Designing an antibody Fv against a Comamonadaceae transcriptional regulator

How does an antibody grip a surface with so few large side chains? This site, on a transcriptional regulator from Comamonadaceae (possibly a single domain of it), consists of helices and loops rich in glycine and alanine. Such residues offer little to enclose and can leave backbone exposed, while the charged groups among them are costly to strip of water.

Target sequence: MEQALNPGLERAIGVAGGITAFARALKLSSHSVVQQWRINRVPAEHCPSIEGMTGVRCEELRPDVNWAVLRGAPVQEGGVAPGCGTSKEVTHG

Starting design: VH: QVQLVQSGAEVRKPGASVKVSCKASGDTFSKLFISWVRQAPGQGLEWMGGITPIFDTANYAQAFQGRVTITANESTSTAYMELSSLRSEDTAIYYCARSRPANLKDVYWGAGTLVTVSS VL: DIQMTQSPSTLSASIGDRVTITCRASEGIGDYVAWYQQKPGKAPKLLIYKASNLKSGAPSRFSGSGSGTDFTLTISSLQPDDFATYYCQQYYRFPLTFGGGTKLEIK

The predicted pose of the binder on its target:
């Protein structure tokens, strides 16, 4: 195997049982989208969903993002971001 | 709140099959990883396999490949583990546990199901 | 498959002792190690997840450390309630695997 650009993403794909199952669970148009994430970065907007389904943390998926700041913000209004911005200890509802 | 309810104890003869159920209530079942772990009398914990319904895939330990089938029914929030071609050494307590596949922070274990295989 | 080698298999200790139990992974697994406590007739109970995170409600005398291949569970001052069997588990990738267990007995 070649050296992975994003070990967190590869781990998330592995727990899903493969790239097709992973893309389908995220309701992406095709697994080609995920192949692009392997070359580029995982979009931060998808990280909470990936964490929610796989348990792979947003910090592993996007270590360049300040997830601690995002977790400190109230997310009750109009768009709860499951996973990354919330946990049972810090959720507002 | 999460509860895991396992089916009752089973007695089987060698060569038969057994199917143990694990009903998970209180969470979105499709995203739960339901894992099966057995423990023979006086022995350690042995992971058998698991399933996350949203991925529609089951993973198995090599020792059980070909003998174990793990499935889930989302409408009843129930996972199943079926072990075939039973031997006396399959006598054990069979636990289910729920978590997310890559995150055990909130893991919760069932009480276990005793399966006895005797002639 | 990732093998988890746990040692010792049995440990005798006295109340108040500092106890250390180790697990070694056959390959690098980051910090994806959990530690469980199990008492006779009961399901395992999570103590530590992600190598060093104490499960909410677990006694603070329990701690975990390690990264890569070598991991430890430490009980800083052994209490009567701590006599049990302890298991490590890797959850880095499938198949998940447990260590062989450490039975902690009163001396």
């Amino acid at each position: 195997m070649e050296q992975a650009l994003n070990p967190g993403l590869e781990r998330a794909i592995g727990v899903a049982g493969g790239i097709t199952a992973f893309a389908r669970a995220l309701k992406l148009s095709s697994h080609s989208v995920v192949q692009q994430w392997r070359i580029n970065r995982v979009p931060a907007e998808h990280c909470p969903s990936i964490e929610g389904m796989t348990g792979v943390r947003c910090e592993e998926l996007r270590p360049d993002v300040n997830w601690a700041v995002l977790r400190g913000a109230p997310v009750q209004e109009g768009g709860v971001a499951p996973g990354c911005g919330t946990s049972k200890e810090v959720t507002h509802g | 709140q999460v509860q895991l309810v396992q089916s009752g104890a089973e007695v089987r003869k060698p060569g038969a099959s057994v199917k143990v159920s694990c009903k998970a209530s209180g969470d979105t079942f499709s995203k739960l990883f339901i894992s099966w772990v057995r423990q023979a009398p006086g022995q350690g914990l042995e992971w058998m396999g698991g399933i996350t319904p949203i991925f529609d895939t089951a993973n198995y330990a090599q020792a059980f490949q070909g003998r174990v089938t793990i499935t889930a029914n989302e409408s009843t929030s129930t996972a199943y583990m079926e072990l075939s071609s039973l031997r006396s050494e399959d006598t054990a307590i069979y636990y289910c546990a729920r978590s997310r596949p890559a995150n055990l922070k909130d893991v919760y274990w069932g009480a276990g199901t005793l399966v006895t295989v005797s002639s | 498959d990732i093998q988890m080698t746990q040692s010792p298999s049995t440990l005798s200790a006295s109340i108040g002792d500092r106890v250390t139990i180790t697990c070694r992974a056959s390959e690098g697994i980051g910090d994806y190690v959990a530690w469980y406590q199990q008492k006779p007739g009961k399901a395992p109970k999570l103590l530590i997840y992600k190598a060093s995170n104490l499960k909410s409600g677990a006694p603070s005398r329990f701690s975990g450390s390690g990264s890569g291949t070598d991991f430890t569970l430490t009980i800083s001052s052994l209490q009567p309630d701590d006599f049990a069997t302890y298991y490590c588990q890797q959850y880095y990738r499938f198949p998940l695997t447990f260590g062989g267990g450490t039975k902690l007995e009163i001396k």

Every structure here is computed, and every verdict on binding comes from a prediction about the interface, not from a measurement. Binder residues are marked VH or VL, and unmarked residues belong to the target. Numbering runs sequentially along each chain.

1. The starting design cannot be placed reliably on the target, so the contacts of VH Ile54 in CDR-H2 are unknown. What does VH I54W do? Result: It is predicted to boost binding greatly and becomes the running best. The tryptophan only grazes Ala25 and Met53. Its broad ring may help seat the loop, though such light contacts hardly explain the gain.

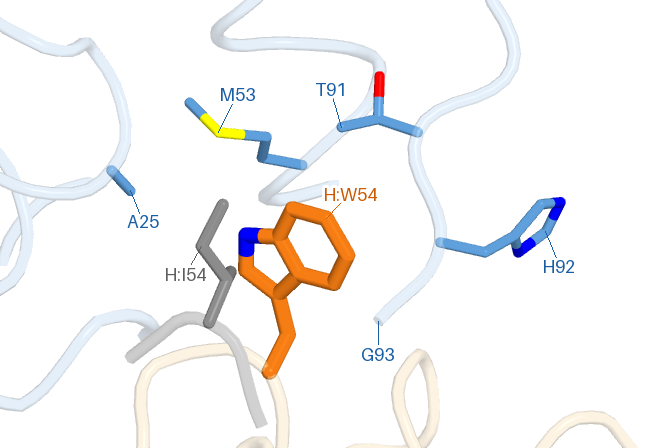
VH I54W near Ala25 and Met53, with the old side chain gray, the new one orange and target residues blue. These views use one predicted model apiece and draw its polar contacts as dashes; the text goes by what most predictions agree on, which may be fewer bonds.

2. VH Asn59 in CDR-H2 hydrogen-bonds to the backbone of Gly14. How does VH N59Y fare? Result: The modelled interaction gets far weaker, and the replacement is dropped. No reliable pose remains, suggesting that a short amide fits against this backbone where a bulky ring cannot.

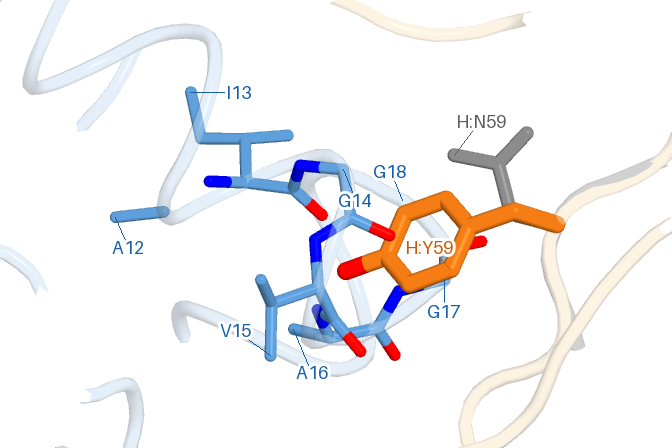
VH N59Y laid onto the earlier pose, near Gly14, Val15 and Gly17.

3. VH Pro101 in CDR-H3 rests against Val15 and Thr54, while VL Glu27 in CDR-L1 has no lasting target contact. What follows from VH P101S + VL E27H? Result: The pair is predicted to be beneficial and is carried forward. The serine lies against Gly55. Elsewhere, VH Phe33 meets Val15, VH Ala102 meets Arg11, and VL Tyr91 gains a backbone hydrogen bond to Arg11. Removing proline may let the loop settle, but neither replacement is tested alone.

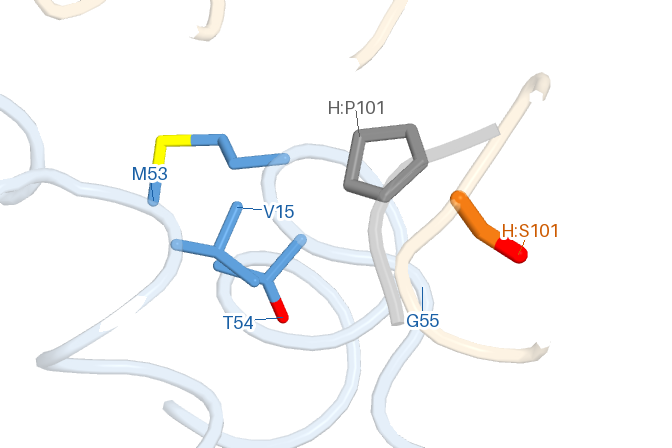
VH P101S with Val15, Thr54 and Gly55.

4. VL Gly30 in CDR-L1 makes no consistent contact, while VL Tyr92 in CDR-L3 touches Pro7 and has a backbone hydrogen bond to Arg11. What about VL G30S + VL Y92A? Result: This variant is predicted to bind better and becomes the running best. The alanine still touches Pro7, and the serine finds no partner. As the pose shifts, Arg11 trades its contacts with VH Ala102 and VL Tyr91 for a backbone hydrogen bond with VH Ser101, and VL Tyr32 reaches Pro7. Less bulk may permit this shift, though the credit belongs to the pair.

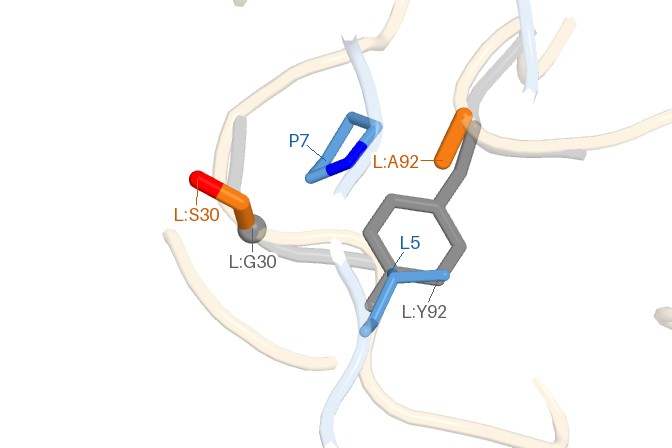
VL G30S + VL Y92A near Leu5 and Pro7, with the old binder laid onto the new pose.

5. VH Ala102 in CDR-H3 brushes Arg11 and Val15, while VL Lys55 in CDR-L2 has no regular target partner. What does VH A102S + VL K55Q bring? Result: It is predicted to diminish binding sharply and is discarded. The new serine hydrogen-bonds to Arg11 through backbone and side chain, and VH Phe55 reaches Val15, but VH Ser101 loses its bond to Arg11. That exchange may be a poor one.

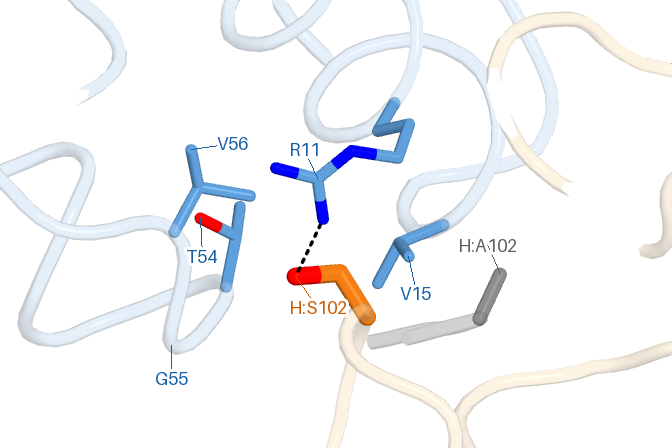
VH A102S with Arg11, Val15 and Val56.

6. In CDR-L3, VL Ala92 touches Pro7, and VL Phe94 lies across Arg11, Gly14 and Val15. How does VL A92Y + VL F94V compare? Result: It is predicted to bind far worse, with no dependable pose, and is dropped. Valine probably cannot cover the flat patch around Gly14 as a ring does, although its effect is not isolated.

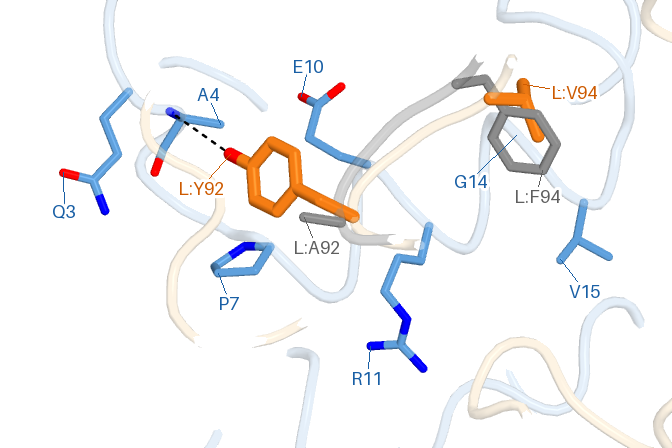
VL A92Y + VL F94V with Pro7, Arg11, Gly14 and Val15.

7. VH Phe33 in CDR-H1 presses on Val15, and VH Ala58 in CDR-H2 skims Gly17. What happens with VH F33Y + VH A58L? Result: The pair is predicted to be strongly deleterious, so the running best stands. No convincing pose emerges. A buried hydroxyl or a crowded leucine could be responsible.

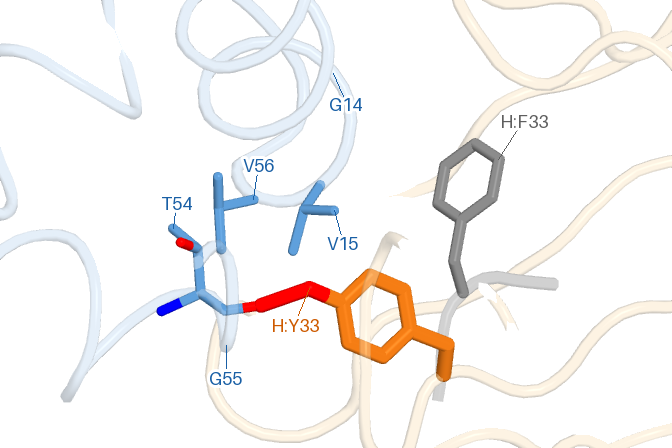
VH F33Y with Gly14, Val15 and Thr54.

8. VL Lys55 makes no persistent contact with the target. What does VL K55Q do alone? Result: The modelled interaction gets weaker, and lysine stays. Glutamine removes a positive charge but likewise has no target partner, so the contacts do not explain the loss.

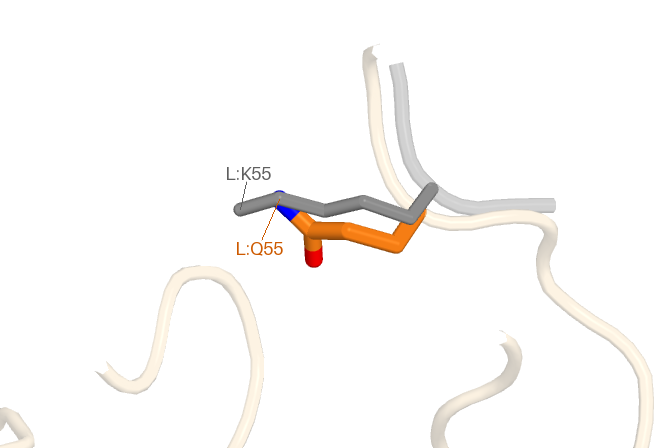
VL K55Q, with no target residue close enough to draw.

9. Neither VH Arg100 in CDR-H3 nor VL His27 consistently touches the target. What comes of VH R100S + VL H27E? Result: The pair is predicted to diminish binding and is set aside. Neither new residue engages the target, yet the bond between VH Ser101 and Arg11 disappears. An indirect effect of charge or loop shape is plausible.

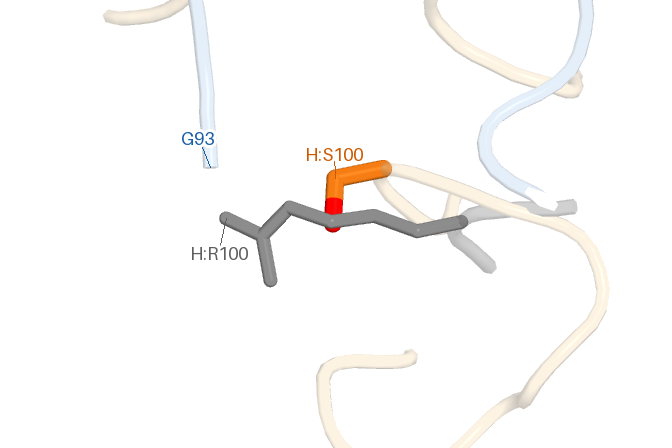
VH R100S with Gly93 of the target.

10. VL Lys55 has no target partner, and VL Ala92 sits against Pro7. How does VL K55Q + VL A92Y fare? Result: It is predicted to bind worse and is not kept. In a shifted pose, the tyrosine touches Pro7 and regains its backbone bond to Arg11, while VH Phe55 meets Val15. Lost are the hydrogen bonds from VH Lys31 to Gly52 and VH Ser101 to Arg11, and the contact of VL Tyr32 with Pro7. Since VL K55Q is unfavorable alone, tyrosine may not be to blame.

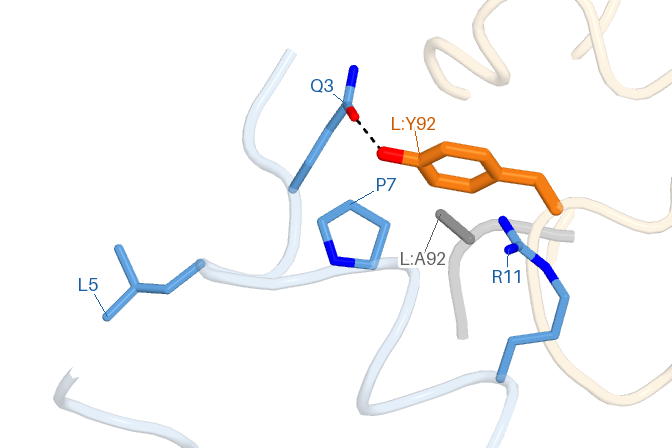
VL A92Y with Leu5, Pro7 and Arg11.

11. VH Asn103 in CDR-H3 just reaches Arg11. What is the effect of VH N103I? Result: The modelled interaction gets much weaker, and asparagine is retained. Isoleucine brushes Arg11 and Glu60, VH Phe55 meets Val15, and VH Ser101 lets go of Arg11. A branched hydrocarbon probably suits these charged neighbors poorly.

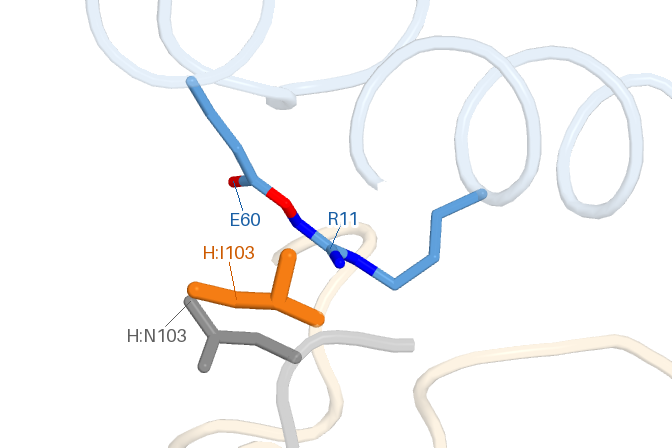
VH N103I with Arg11 and Glu60.

12. VH Ala102 lightly touches Arg11 and Val15. What does VH A102S do by itself? Result: It is predicted to be strongly deleterious and is rejected. The serine again hydrogen-bonds to Arg11 and also contacts Val56, but VH Ser101 loses both Arg11 and Gly55. The added hydroxyl seems to disturb its neighbor's more useful arrangement.

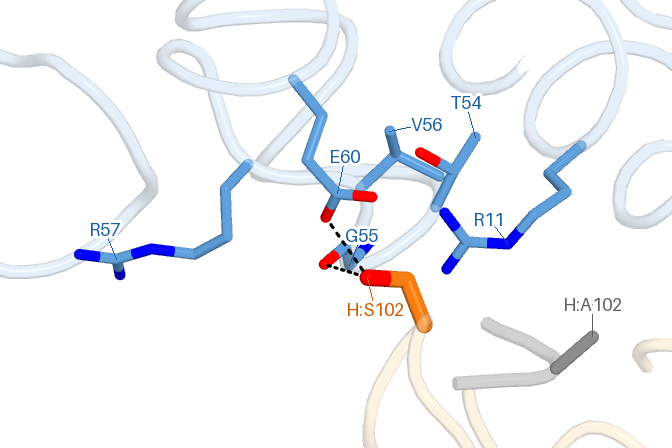
VH A102S near Arg11, Gly55 and Val56, with the old binder laid onto the new pose.

13. In CDR-H2, VH Asp56 has no lasting contact, and VH Thr57 rests on Gly17 and Ala21. What about VH D56E + VH T57A? Result: The pair is predicted to be neutral, leaving the running best unchanged. Glutamate finds no partner, and alanine skims Ala16, Gly17 and Ala21. The closer packing of threonine appears dispensable.

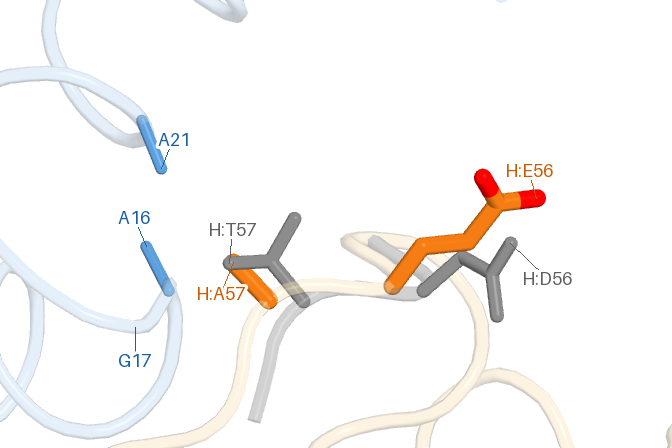
VH D56E + VH T57A with Ala16, Gly17 and Ala21.

14. VH Ala102 grazes Arg11 and Val15, and VL Ala92 contacts Pro7. How does VH A102S + VL A92Y turn out? Result: It is predicted to bind worse and is dropped. The serine meets Val56, while the tyrosine touches Pro7 and makes a backbone bond to Arg11. VL Tyr32 leaves Pro7 and bonds to Arg11, and the bonds from VH Lys31 to Gly52 and VH Ser101 to Arg11 vanish. The loss is milder than with VH A102S alone, so tyrosine may partly compensate.

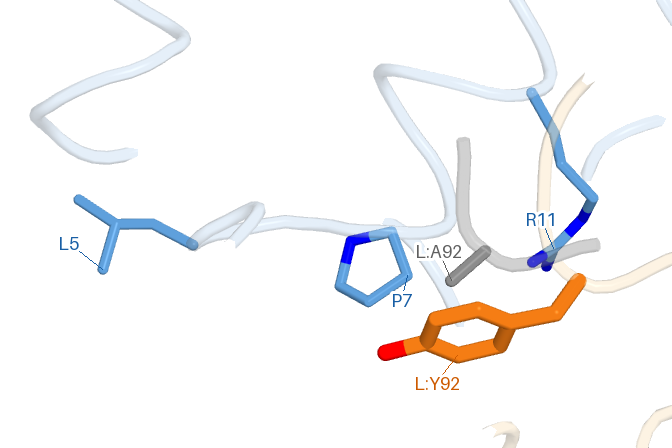
VL A92Y beside Leu5, Pro7 and Arg11.

15. VL Tyr32 in CDR-L1 hydrogen-bonds to Glu60 and, like VL Ala92, touches Pro7. What follows from VL Y32W + VL A92I? Result: The pair is predicted to diminish binding greatly and is discarded. The variant has no trustworthy pose, perhaps because two enlarged side chains crowd Pro7.

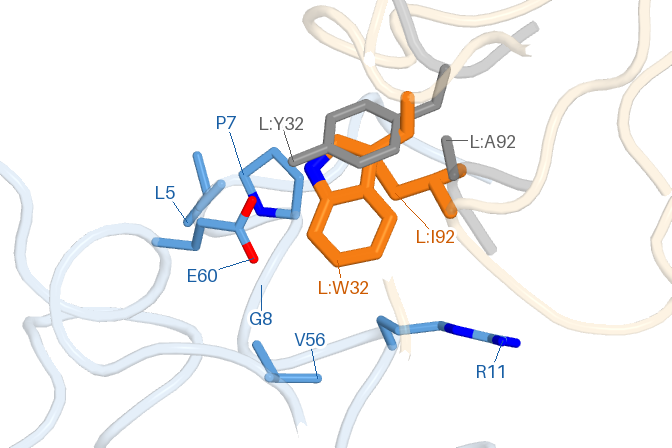
VL Y32W + VL A92I with Pro7, Arg11 and Glu60.

16. VH Trp54 now lies against Met53, and its CDR-H2 neighbor VH Phe55 nestles among Ala16, Ala25, Met53 and Thr54. What does VH W54Y + VH F55N do? Result: The modelled interaction gets far weaker, and both replacements are dropped. The binder can no longer be placed reliably. A polar amide probably fills this largely nonpolar patch badly, though the smaller neighboring ring may contribute.

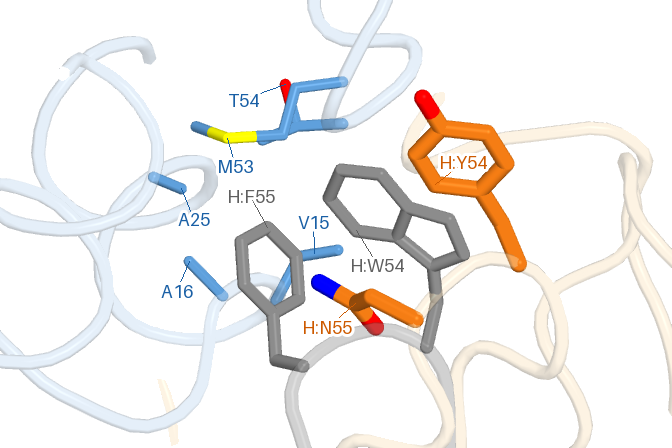
VH W54Y + VH F55N with Ala16, Ala25, Met53 and Thr54.

17. VL Tyr32 engages both Pro7 and Glu60. How does VL Y32I compare? Result: It is predicted to be neutral, and the running best keeps tyrosine. Isoleucine maintains the Pro7 contact without bonding to Glu60, which suggests that nonpolar packing is enough here.

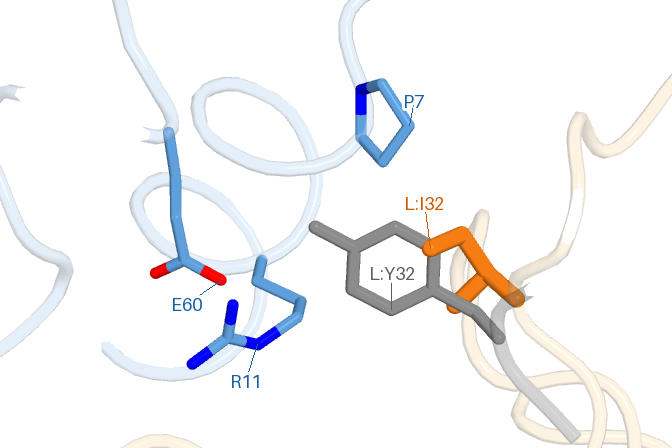
VL Y32I with Pro7, Arg11 and Glu60.

18. VH Phe55 contacts Ala16, Ala25, Met53 and Thr54. What happens with VH F55I? Result: The variant is predicted to bind far worse, so phenylalanine stays. Isoleucine keeps all these partners except Thr54. VH Trp54 gains Ala25 and VH Ala102 makes a backbone bond to Arg11, but the bonds from VH Lys31 to Gly52 and VH Ser101 to Arg11 break. The ring's shape appears to matter beyond its hydrophobicity.

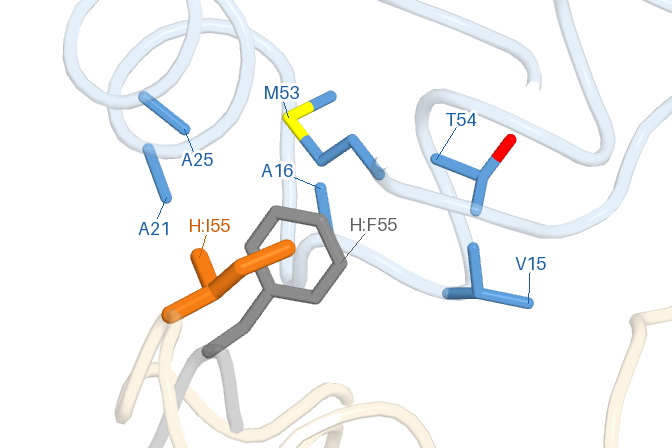
VH F55I with Ala16, Ala25, Met53 and Thr54.

The overall best is the design from trial 4, carrying VH I54W + VH P101S + VL E27H + VL G30S + VL Y92A. It is predicted to bind far better than the start, with moderate confidence in the modelled interface.

Final design: VH: QVQLVQSGAEVRKPGASVKVSCKASGDTFSKLFISWVRQAPGQGLEWMGGITPWFDTANYAQAFQGRVTITANESTSTAYMELSSLRSEDTAIYYCARSRSANLKDVYWGAGTLVTVSS VL: DIQMTQSPSTLSASIGDRVTITCRASHGISDYVAWYQQKPGKAPKLLIYKASNLKSGAPSRFSGSGSGTDFTLTISSLQPDDFATYYCQQYARFPLTFGGGTKLEIK

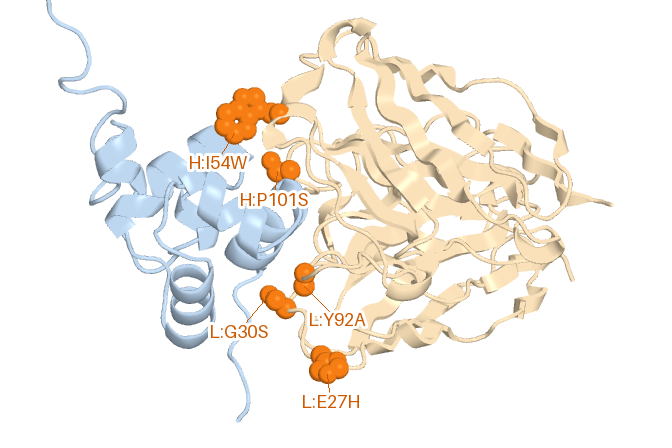
The final complex, with the target pale blue, the binder pale orange and side chains that differ from the start as orange spheres.

What, then, does this target want? The predictions favor aromatic rings on its nonpolar patches: VH Trp54 on Met53, VH Phe55 among Ala16, Ala25, Met53 and Thr54, and probably VH Phe33 and VL Phe94 around Val15. They favor polar partners for its exposed backbone, notably VH Asn59 at Gly14, accompanied by VH Lys31 at Gly52 and the untested VH Thr52 at Val15.

In CDR-H3 they favor VH Ser101, which bonds to Arg11 and the Thr54 backbone, followed by small VH Ala102 and polar VH Asn103. Every variant that loses this Arg11 bond is predicted to bind worse, even when other bonds replace it. Against Pro7, tyrosine or isoleucine serves at VL position 32, alongside VL Ala92.

The predictions argue against a bulky ring at VH position 59, a hydroxyl at VH 102, isoleucine at VH 55 or VH 103, and enlarging both side chains on Pro7 together. They also caution against treating a residue such as VL Lys55 as free to change merely because it does not touch the target.